# Designing a nanobody against a Brachyspira adhesin

The target is an adhesin domain-containing protein from Brachyspira, and the sequence used may cover just one domain. The site considered here spans several strands and their neighboring loops.

Target sequence: MLLKDRNGVYKGKATIKNFVKLDIDLEAIISEQGDITVNTLAPIVGKLSHSISLGSDYDKDDYNMKFNEDNFYIKFNSNESINIELPENISGSLIVTRNVTLNRV

Starting nanobody (VHH): QVKLQESGGGLVQPGESLTLSCAVSVRGVPLVILGWYRQAPGKQREMVASIFYDGKIYYLDSVKGRFTVSRDNTKNTVKLQMNSLKPEDTAIYYCNAVGLYNLRFNDYWGQGTQVTVSS

Co-folded model of the target and the binder:
Amino acid sequence: MLLKDRNGVYKGKATIKNFVKLDIDLEAIISEQGDITVNTLAPIVGKLSHSISLGSDYDKDDYNMKFNEDNFYIKFNSNESINIELPENISGSLIVTRNVTLNRV
Amino acid sequence: QVKLQESGGGLVQPGESLTLSCAVSVRGVPLVILGWYRQAPGKQREMVASIFYDGKIYYLDSVKGRFTVSRDNTKNTVKLQMNSLKPEDTAIYYCNAVGLYNLRFNDYWGQGTQVTVSS
């Protein structure tokens, strides 16, 4: 799958559970250059941008990368969806859905 | 950095009131939840009152109408007004925050302040 076929905007939700369930909207913007920007659009949390470069390696469907000691796992299922595994949380009171499917819009 | 410091705990008689205060020091971590939990000996920690970033407030059912959580943005404090205290309210009360940093959700805790209501 060519990198240009993967560029676009992908949207999904991460869920945190505390005493209530809170959905955080996520988007991933994939450029033609292979940069991924992940944003949160949750109404409670302001926009937070996080950019990771995939480089020019368009033969891979799986990326496991480190950023600030955290692991990011990204899988391209097609040019229509990606899976992102969010960094592991160290919390006794929070349950976070770490595997998020983002669908092309 | 998130630092939380509680004050205002003590020993009271049933029906009396206490005000707990939490000094909140935050750098570089947007917070989405601020509030209070409590833990009695041998019991699980439970949410007592929480304020969301959008201003929504949630209470434990057993404290509704007796407890009021509030935030003073000018003093960077979170307060818990506890009225009509009962022996069942005896616990260590913890200030709590949930913040978002690098797509990681973390909770943060103060050291706790003891509230004891005589039986």

All structures here are computer models, so every effect on binding is a prediction rather than a measurement. Each step alters the parent, meaning the best design so far, and is compared with it. Residues are numbered sequentially along each chain, not by an antibody scheme.

## CDR2, CDR3 and their neighbors

Q: Is S50V, in CDR2, predicted to compromise binding?

A: No, predicted binding is about the same. The model cannot place the nanobody reliably with either serine or valine, so there are no contacts to interpret. The starting design remains the parent.

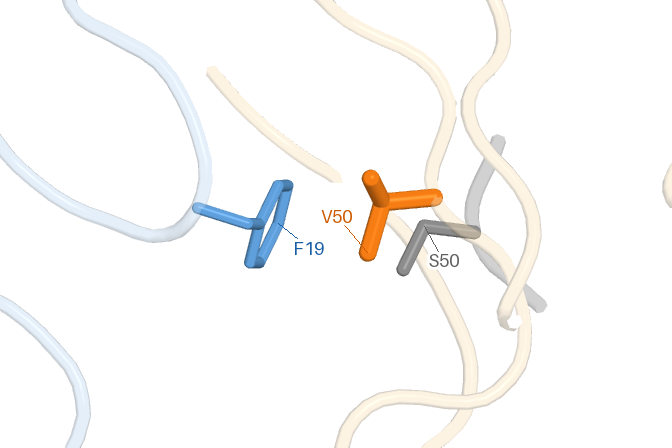
S50V is shown near target Phe19, with the old side chain gray, the new one orange and target residues blue, as in all the close-ups. In every panel, a dashed line is a polar contact in that particular model; the description keeps to bonds found in a majority of the models.

Q: What is the expected outcome of L100F, in CDR3?

A: Binding likely improves. The nanobody now takes up a well-defined position, with Phe100 resting against target Leu26, Val38, Asn39 and Thr40. The broad ring probably fills this patch better than leucine can. L100F is carried forward.

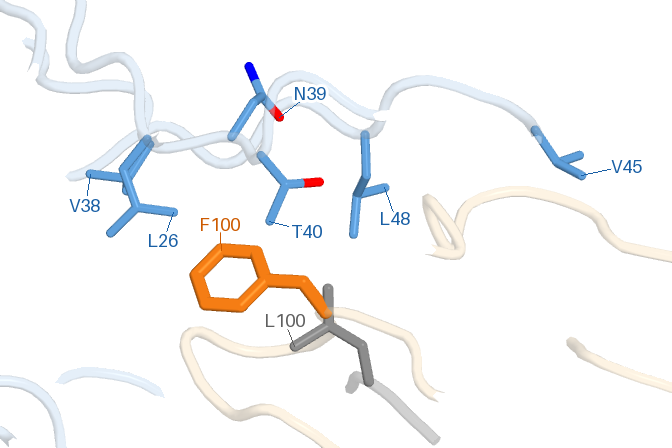
L100F is shown with target Leu26, Val38, Asn39, Thr40, Val45 and Leu48.

Q: Are L34M in CDR1 and Y53S and D54H in CDR2 tolerated together?

A: No, predicted affinity falls sharply, and the binder's placement becomes uncertain. In the parent, Leu34 touches target Ile44, while Asp54 has no consistent partner. Binder Tyr53 lies against target Ile24 and Ala42 and hydrogen-bonds to Asp25 and the backbones of Asp23 and Asp25. No single change can be blamed, and all are dropped.

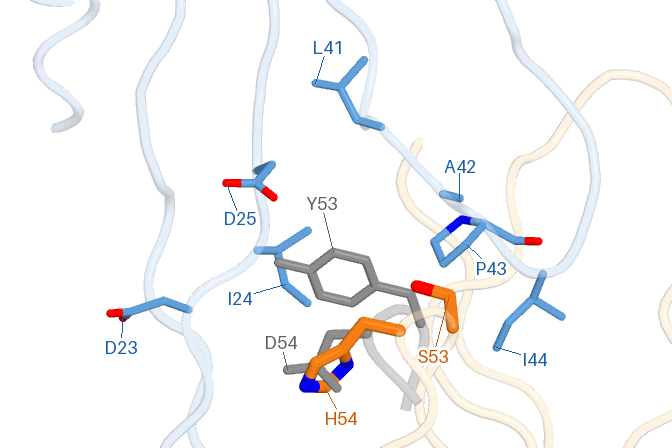
Y53S and D54H are overlaid on the parent's pose, with target Asp23 to Asp25 and Leu41 to Ile44.

Q: Should N102R, in CDR3, count as a gain of binding?

A: No, it is predicted to be neutral. Asn102 hydrogen-bonds to target Asn68 and, through its own backbone, to His50. Arginine keeps the Asn68 bond and leans on Phe67 and Asn68, but the His50 bond goes, as does binder Leu103's contact with Phe67. Gains and losses seem to cancel, and the parent stays.

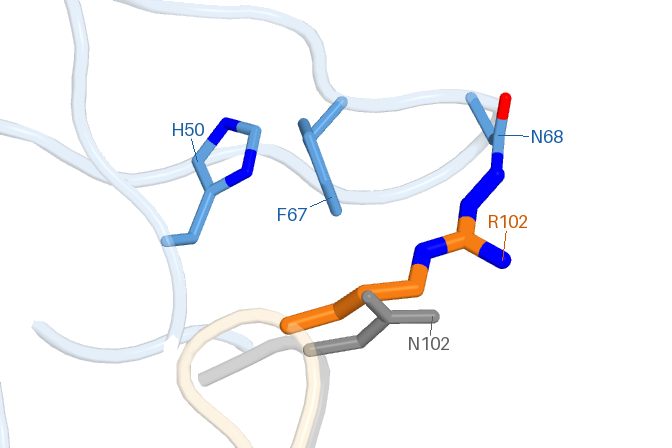
N102R is shown with target His50, Phe67 and Asn68.

Q: What does Y53V, in CDR2, do to affinity?

A: It leaves predicted affinity about unchanged. Valine gives up the tyrosine's hydrogen bonds and touches target Pro43 and Ile44 instead. Binder Tyr101 and Leu103 also lose contact with target Leu48 and Phe67, respectively. The tyrosine's bonds therefore look dispensable in this parent, though with no gain the change is not kept.

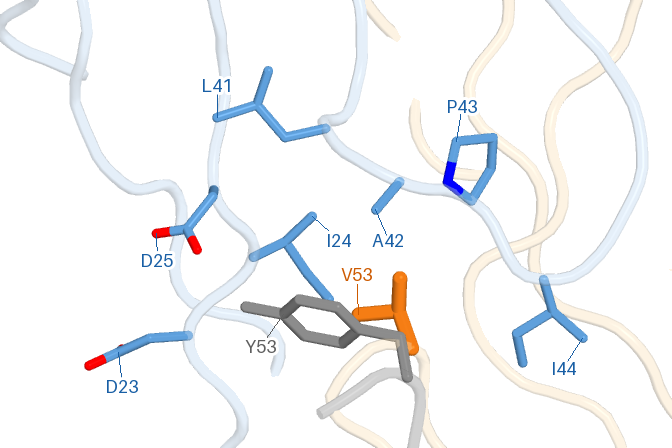
Y53V is shown with target Asp23 to Asp25 and Leu41 to Ile44.

## CDR1 and the target loop around Val45

Q: Does P30S, in CDR1, leave binding intact?

A: Yes, and predicted binding improves greatly. Pro30 sits against target Lys47 and Leu48, whereas serine hydrogen-bonds to Thr40 and the backbone of Ala42. The backbone pairing shifts too: binder Gly28 and Val29 now bond to target Val45, and binder Leu31 switches from Val45 to Pro43.

Trading a rigid proline for a small hydrogen-bonding residue probably lets the loops align. That appears to outweigh the contacts lost between binder Leu34 and target Ile44, and between binder Phe52 and target Phe19. P30S joins the parent.

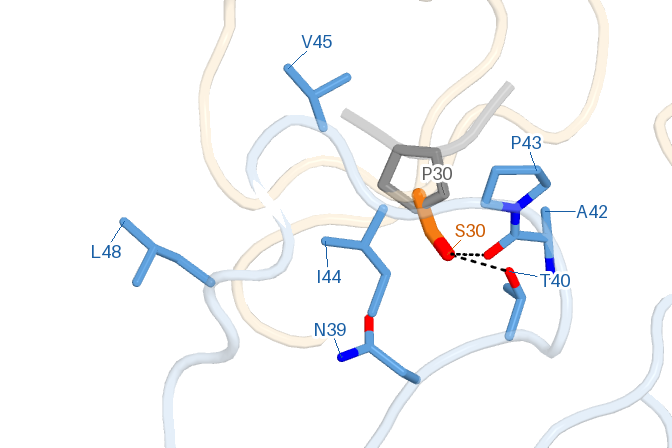
P30S is shown with target Asn39, Thr40, Ala42 to Val45 and Leu48.

Q: Do V29I, L31H and V32L, all in CDR1, compromise binding?

A: Yes, severely in the prediction, which no longer settles on a binding position. In the parent, Val29 and Leu31 touch target Val45 and pair with the loop's backbone, while Val32 meets target Ile24 and Thr40. Larger or more polar side chains may not fit this stretch, but their separate effects are unknown. The parent stays.

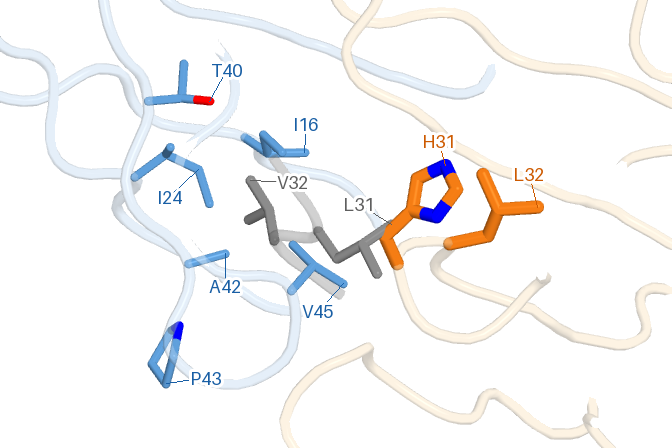
L31H and V32L are shown with target Ile16, Ile24, Thr40, Ala42, Pro43 and Val45.

## The CDR3 phenylalanines and CDR1

Q: What is the expected outcome of F105W, in CDR3?

A: Binding is likely much impaired. Phe105 nestles among target Ala14, Ile16, Ile24, Thr40, Leu86 and Val96, and tryptophan keeps only Ile16, Ile24 and Val96. CDR1 loses its backbone bonds to target Pro43 and Val45, although CDR2 picks up contacts with Val20 and Ile44. The larger ring probably cannot seat properly and displaces the binder. Phe105 stays.

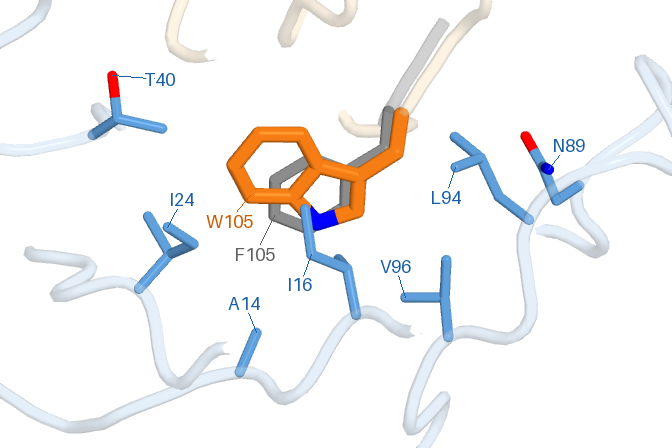
F105W is shown with target Ala14, Ile16, Ile24, Thr40, Asn89, Leu94 and Val96.

Q: Is the reversion F100L tolerated without loss of affinity?

A: No, much of the predicted affinity is lost. Leucine touches target Thr40 and Leu48 but misses Leu26, Val38 and Asn39. Binder Val29 and Leu31 lose their backbone bonds to the target loop, and framework Asn76 parts from target Val45. The ring seems to matter even with Ser30 present, and it is retained.

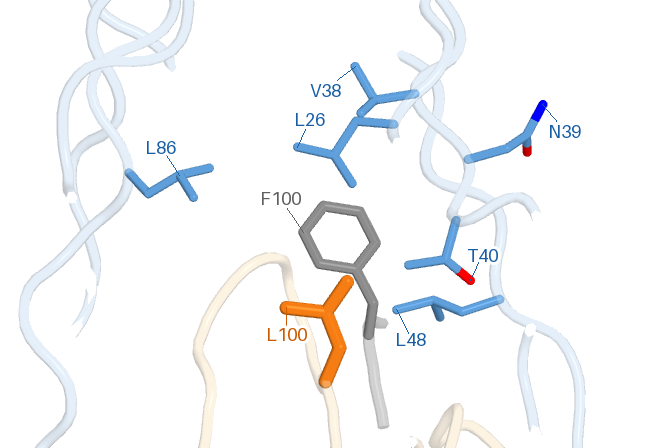
F100L is shown with target Leu26, Val38, Asn39, Thr40, Leu48 and Leu86.

Q: Should V29E, in CDR1, count as a gain of binding?

A: No, it is predicted to weaken binding. Valine lies against target Val45 and bonds to its backbone, whereas glutamate only grazes Val45, Gly46 and Leu48. Binder Gly28 loses its bond to Val45, and binder Leu31 pairs with target Ile44 instead of Pro43. A charged group probably suits this nonpolar spot poorly, and the change is dropped.

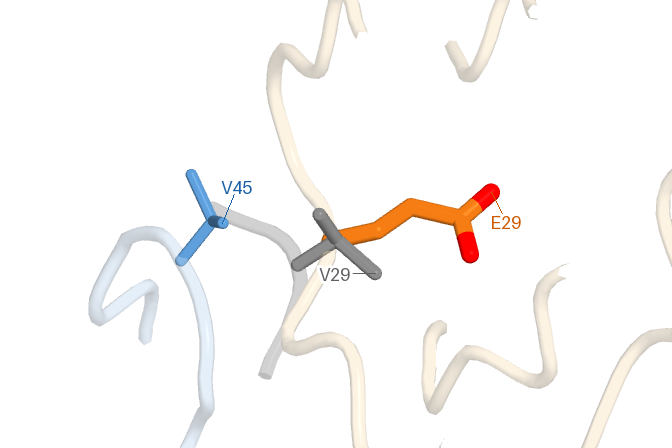
V29E is shown with target Val45.

Q: What does F100D, in CDR3, do to affinity?

A: It lowers predicted affinity greatly. Aspartate hydrogen-bonds to target Thr40 but gives up the ring's close fit against Leu26, Val38, Asn39 and Thr40. Binder Ser30 loses its own bond to Thr40, and Gly28 and Val29 unpair from target Val45. New CDR2 contacts do not compensate. Together with the leucine result, this suggests a need for a large nonpolar surface, so Phe100 stays.

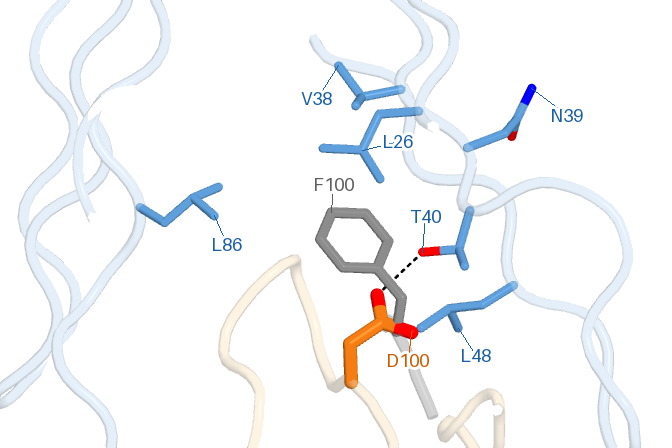
F100D is shown with target Leu26, Val38, Asn39, Thr40, Leu48 and Leu86.

Q: Do G28A in CDR1 and F105Y and D107Q in CDR3 leave binding intact?

A: No, predicted binding is heavily impaired. Ala28 loses glycine's backbone bond to target Val45 and just brushes Leu48. Tyr105 keeps target Ile16, Ile24 and Val96 but loses Ala14, Thr40 and Leu86. Gln107, like the aspartate, bonds to target Ser93 and touches Leu94.

The rest of CDR1's backbone pairing also comes apart. The added methyl at 28 or hydroxyl at 105 could be responsible, but this step cannot separate the changes. None is kept.

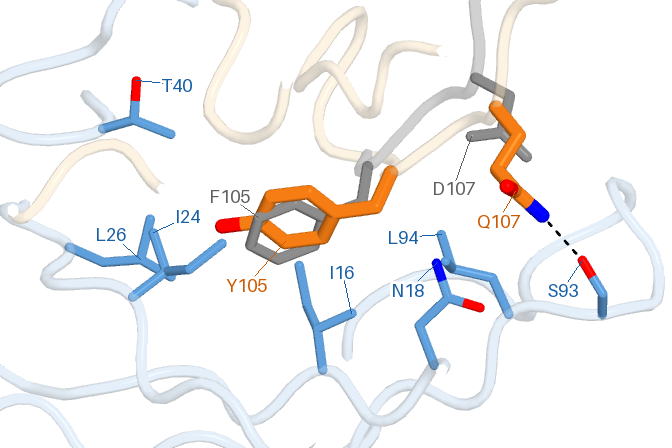
F105Y and D107Q are shown with target Ile16, Asn18, Ile24, Leu26, Thr40, Ser93 and Leu94.

Q: Does S30L, in CDR1, compromise binding?

A: Yes, the predicted loss is large. Leucine touches target Ala42, Val45, Gly46 and Leu48, but its side chain cannot make serine's hydrogen bonds. Binder Gly28, Val29 and Leu31 lose their backbone pairing, while CDR2 gains contacts with target Phe19, Val20 and Leu22. Extra nonpolar contact seems a poor substitute for aligned loops. Ser30 stays.

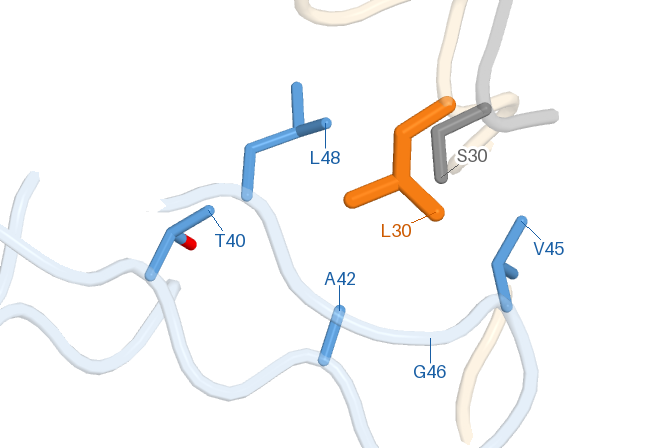
S30L is shown with the earlier binder overlaid on the new pose, beside target Thr40, Ala42, Val45, Gly46 and Leu48.

## Along CDR1 and CDR3

Q: What is the expected outcome of I33L in CDR1 with V98I and N102R in CDR3?

A: Binding likely improves. Binder residue 33 moves from target Leu22 to Phe19, and the longer Ile98 keeps target Leu94 while reaching Ile16. Asn102 touches only target Phe67 in this parent, whereas arginine lies along His50, Phe67 and Asn68 and hydrogen-bonds to His50 and Asn68.

Each may help, but none can be credited individually, and N102R alone was neutral in an earlier parent. All three are carried forward.

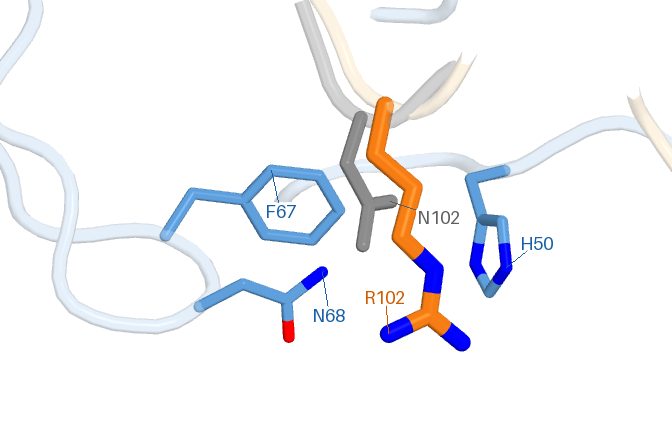
N102R is shown with target His50, Phe67 and Asn68.

Q: Are V32Y in CDR1 and L103I and F105Y in CDR3 tolerated together?

A: No, predicted affinity drops steeply, and no reliable arrangement of the complex emerges. In the parent, Val32 touches target Ile24 and Thr40, Leu103 fits among target Val38, Ile52, Phe72 and Pro87, and Phe105 fills its pocket. Added bulk, hydroxyls or altered branching could each upset these fits. The cause is unresolved, and the parent stays.

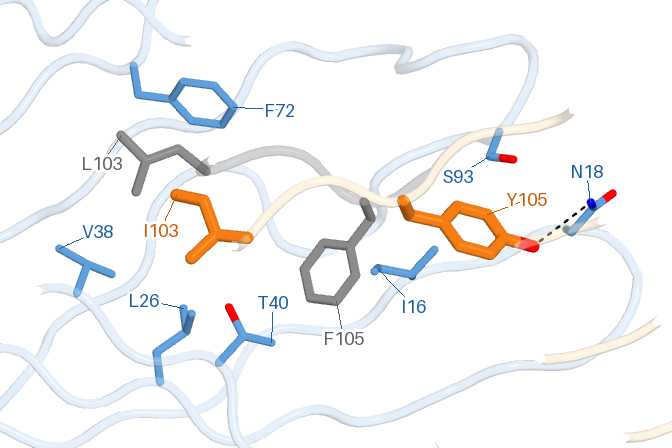
L103I and F105Y are shown with target Ile16, Asn18, Leu26, Val38, Thr40, Phe72 and Ser93.

Q: Should S30G, in CDR1, count as a gain of binding?

A: No, predicted binding weakens. Glycine loses serine's hydrogen bond to target Thr40 and only skims the loop between Pro43 and Leu48. Binder Gly28 and Val29 unpair from target Val45, and binder Leu31 bonds to Ile44 and Val45. Since proline, leucine and glycine all fare worse than serine, its hydroxyl probably matters as well as its small size. Ser30 is retained.

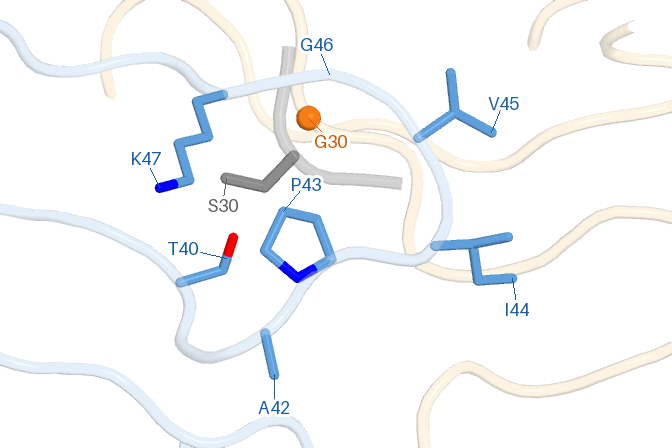
S30G is shown with target Thr40 and Ala42 to Lys47.

## The whole interface

The best design overall carries P30S, I33L, V98I, L100F and N102R. It is predicted to bind far better than the start, with a confidently modeled interface.

Final sequence: QVKLQESGGGLVQPGESLTLSCAVSVRGVSLVLLGWYRQAPGKQREMVASIFYDGKIYYLDSVKGRFTVSRDNTKNTVKLQMNSLKPEDTAIYYCNAIGFYRLRFNDYWGQGTQVTVSS

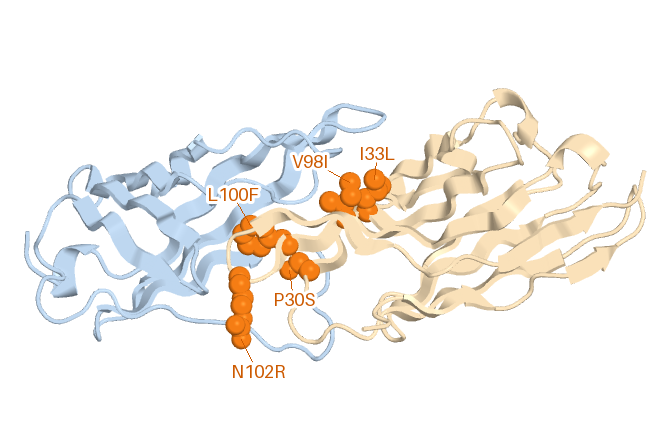
The final complex is shown with the target pale blue, the binder pale orange and side chains that differ from the start as orange spheres.

The predictions favor phenylalanine at binder position 100, against target Leu26, Val38 and Thr40, and at 105, in the pocket lined by Ile16, Ile24, Leu86 and Val96. They also favor a CDR1 that pairs backbone to backbone with target Pro43 and Val45, with nonpolar valine at 29 and serine at 30 bonding to target Thr40.

Support for other positions is less direct. Binder Gly28, Leu31, Val32 and Leu103 were replaced only in groups, and Leu33, Ile98 and Arg102 helped only as a set. Binder Arg104 forms a salt bridge with target Asp70 but was never varied. Position 53 accepted valine in an early parent.

The models argue against leucine or aspartate at 100, tryptophan and possibly tyrosine at 105, glutamate at 29, and proline, leucine or glycine at 30. New contacts elsewhere repeatedly fail to rescue predicted binding when CDR1 slips out of line with the target loop.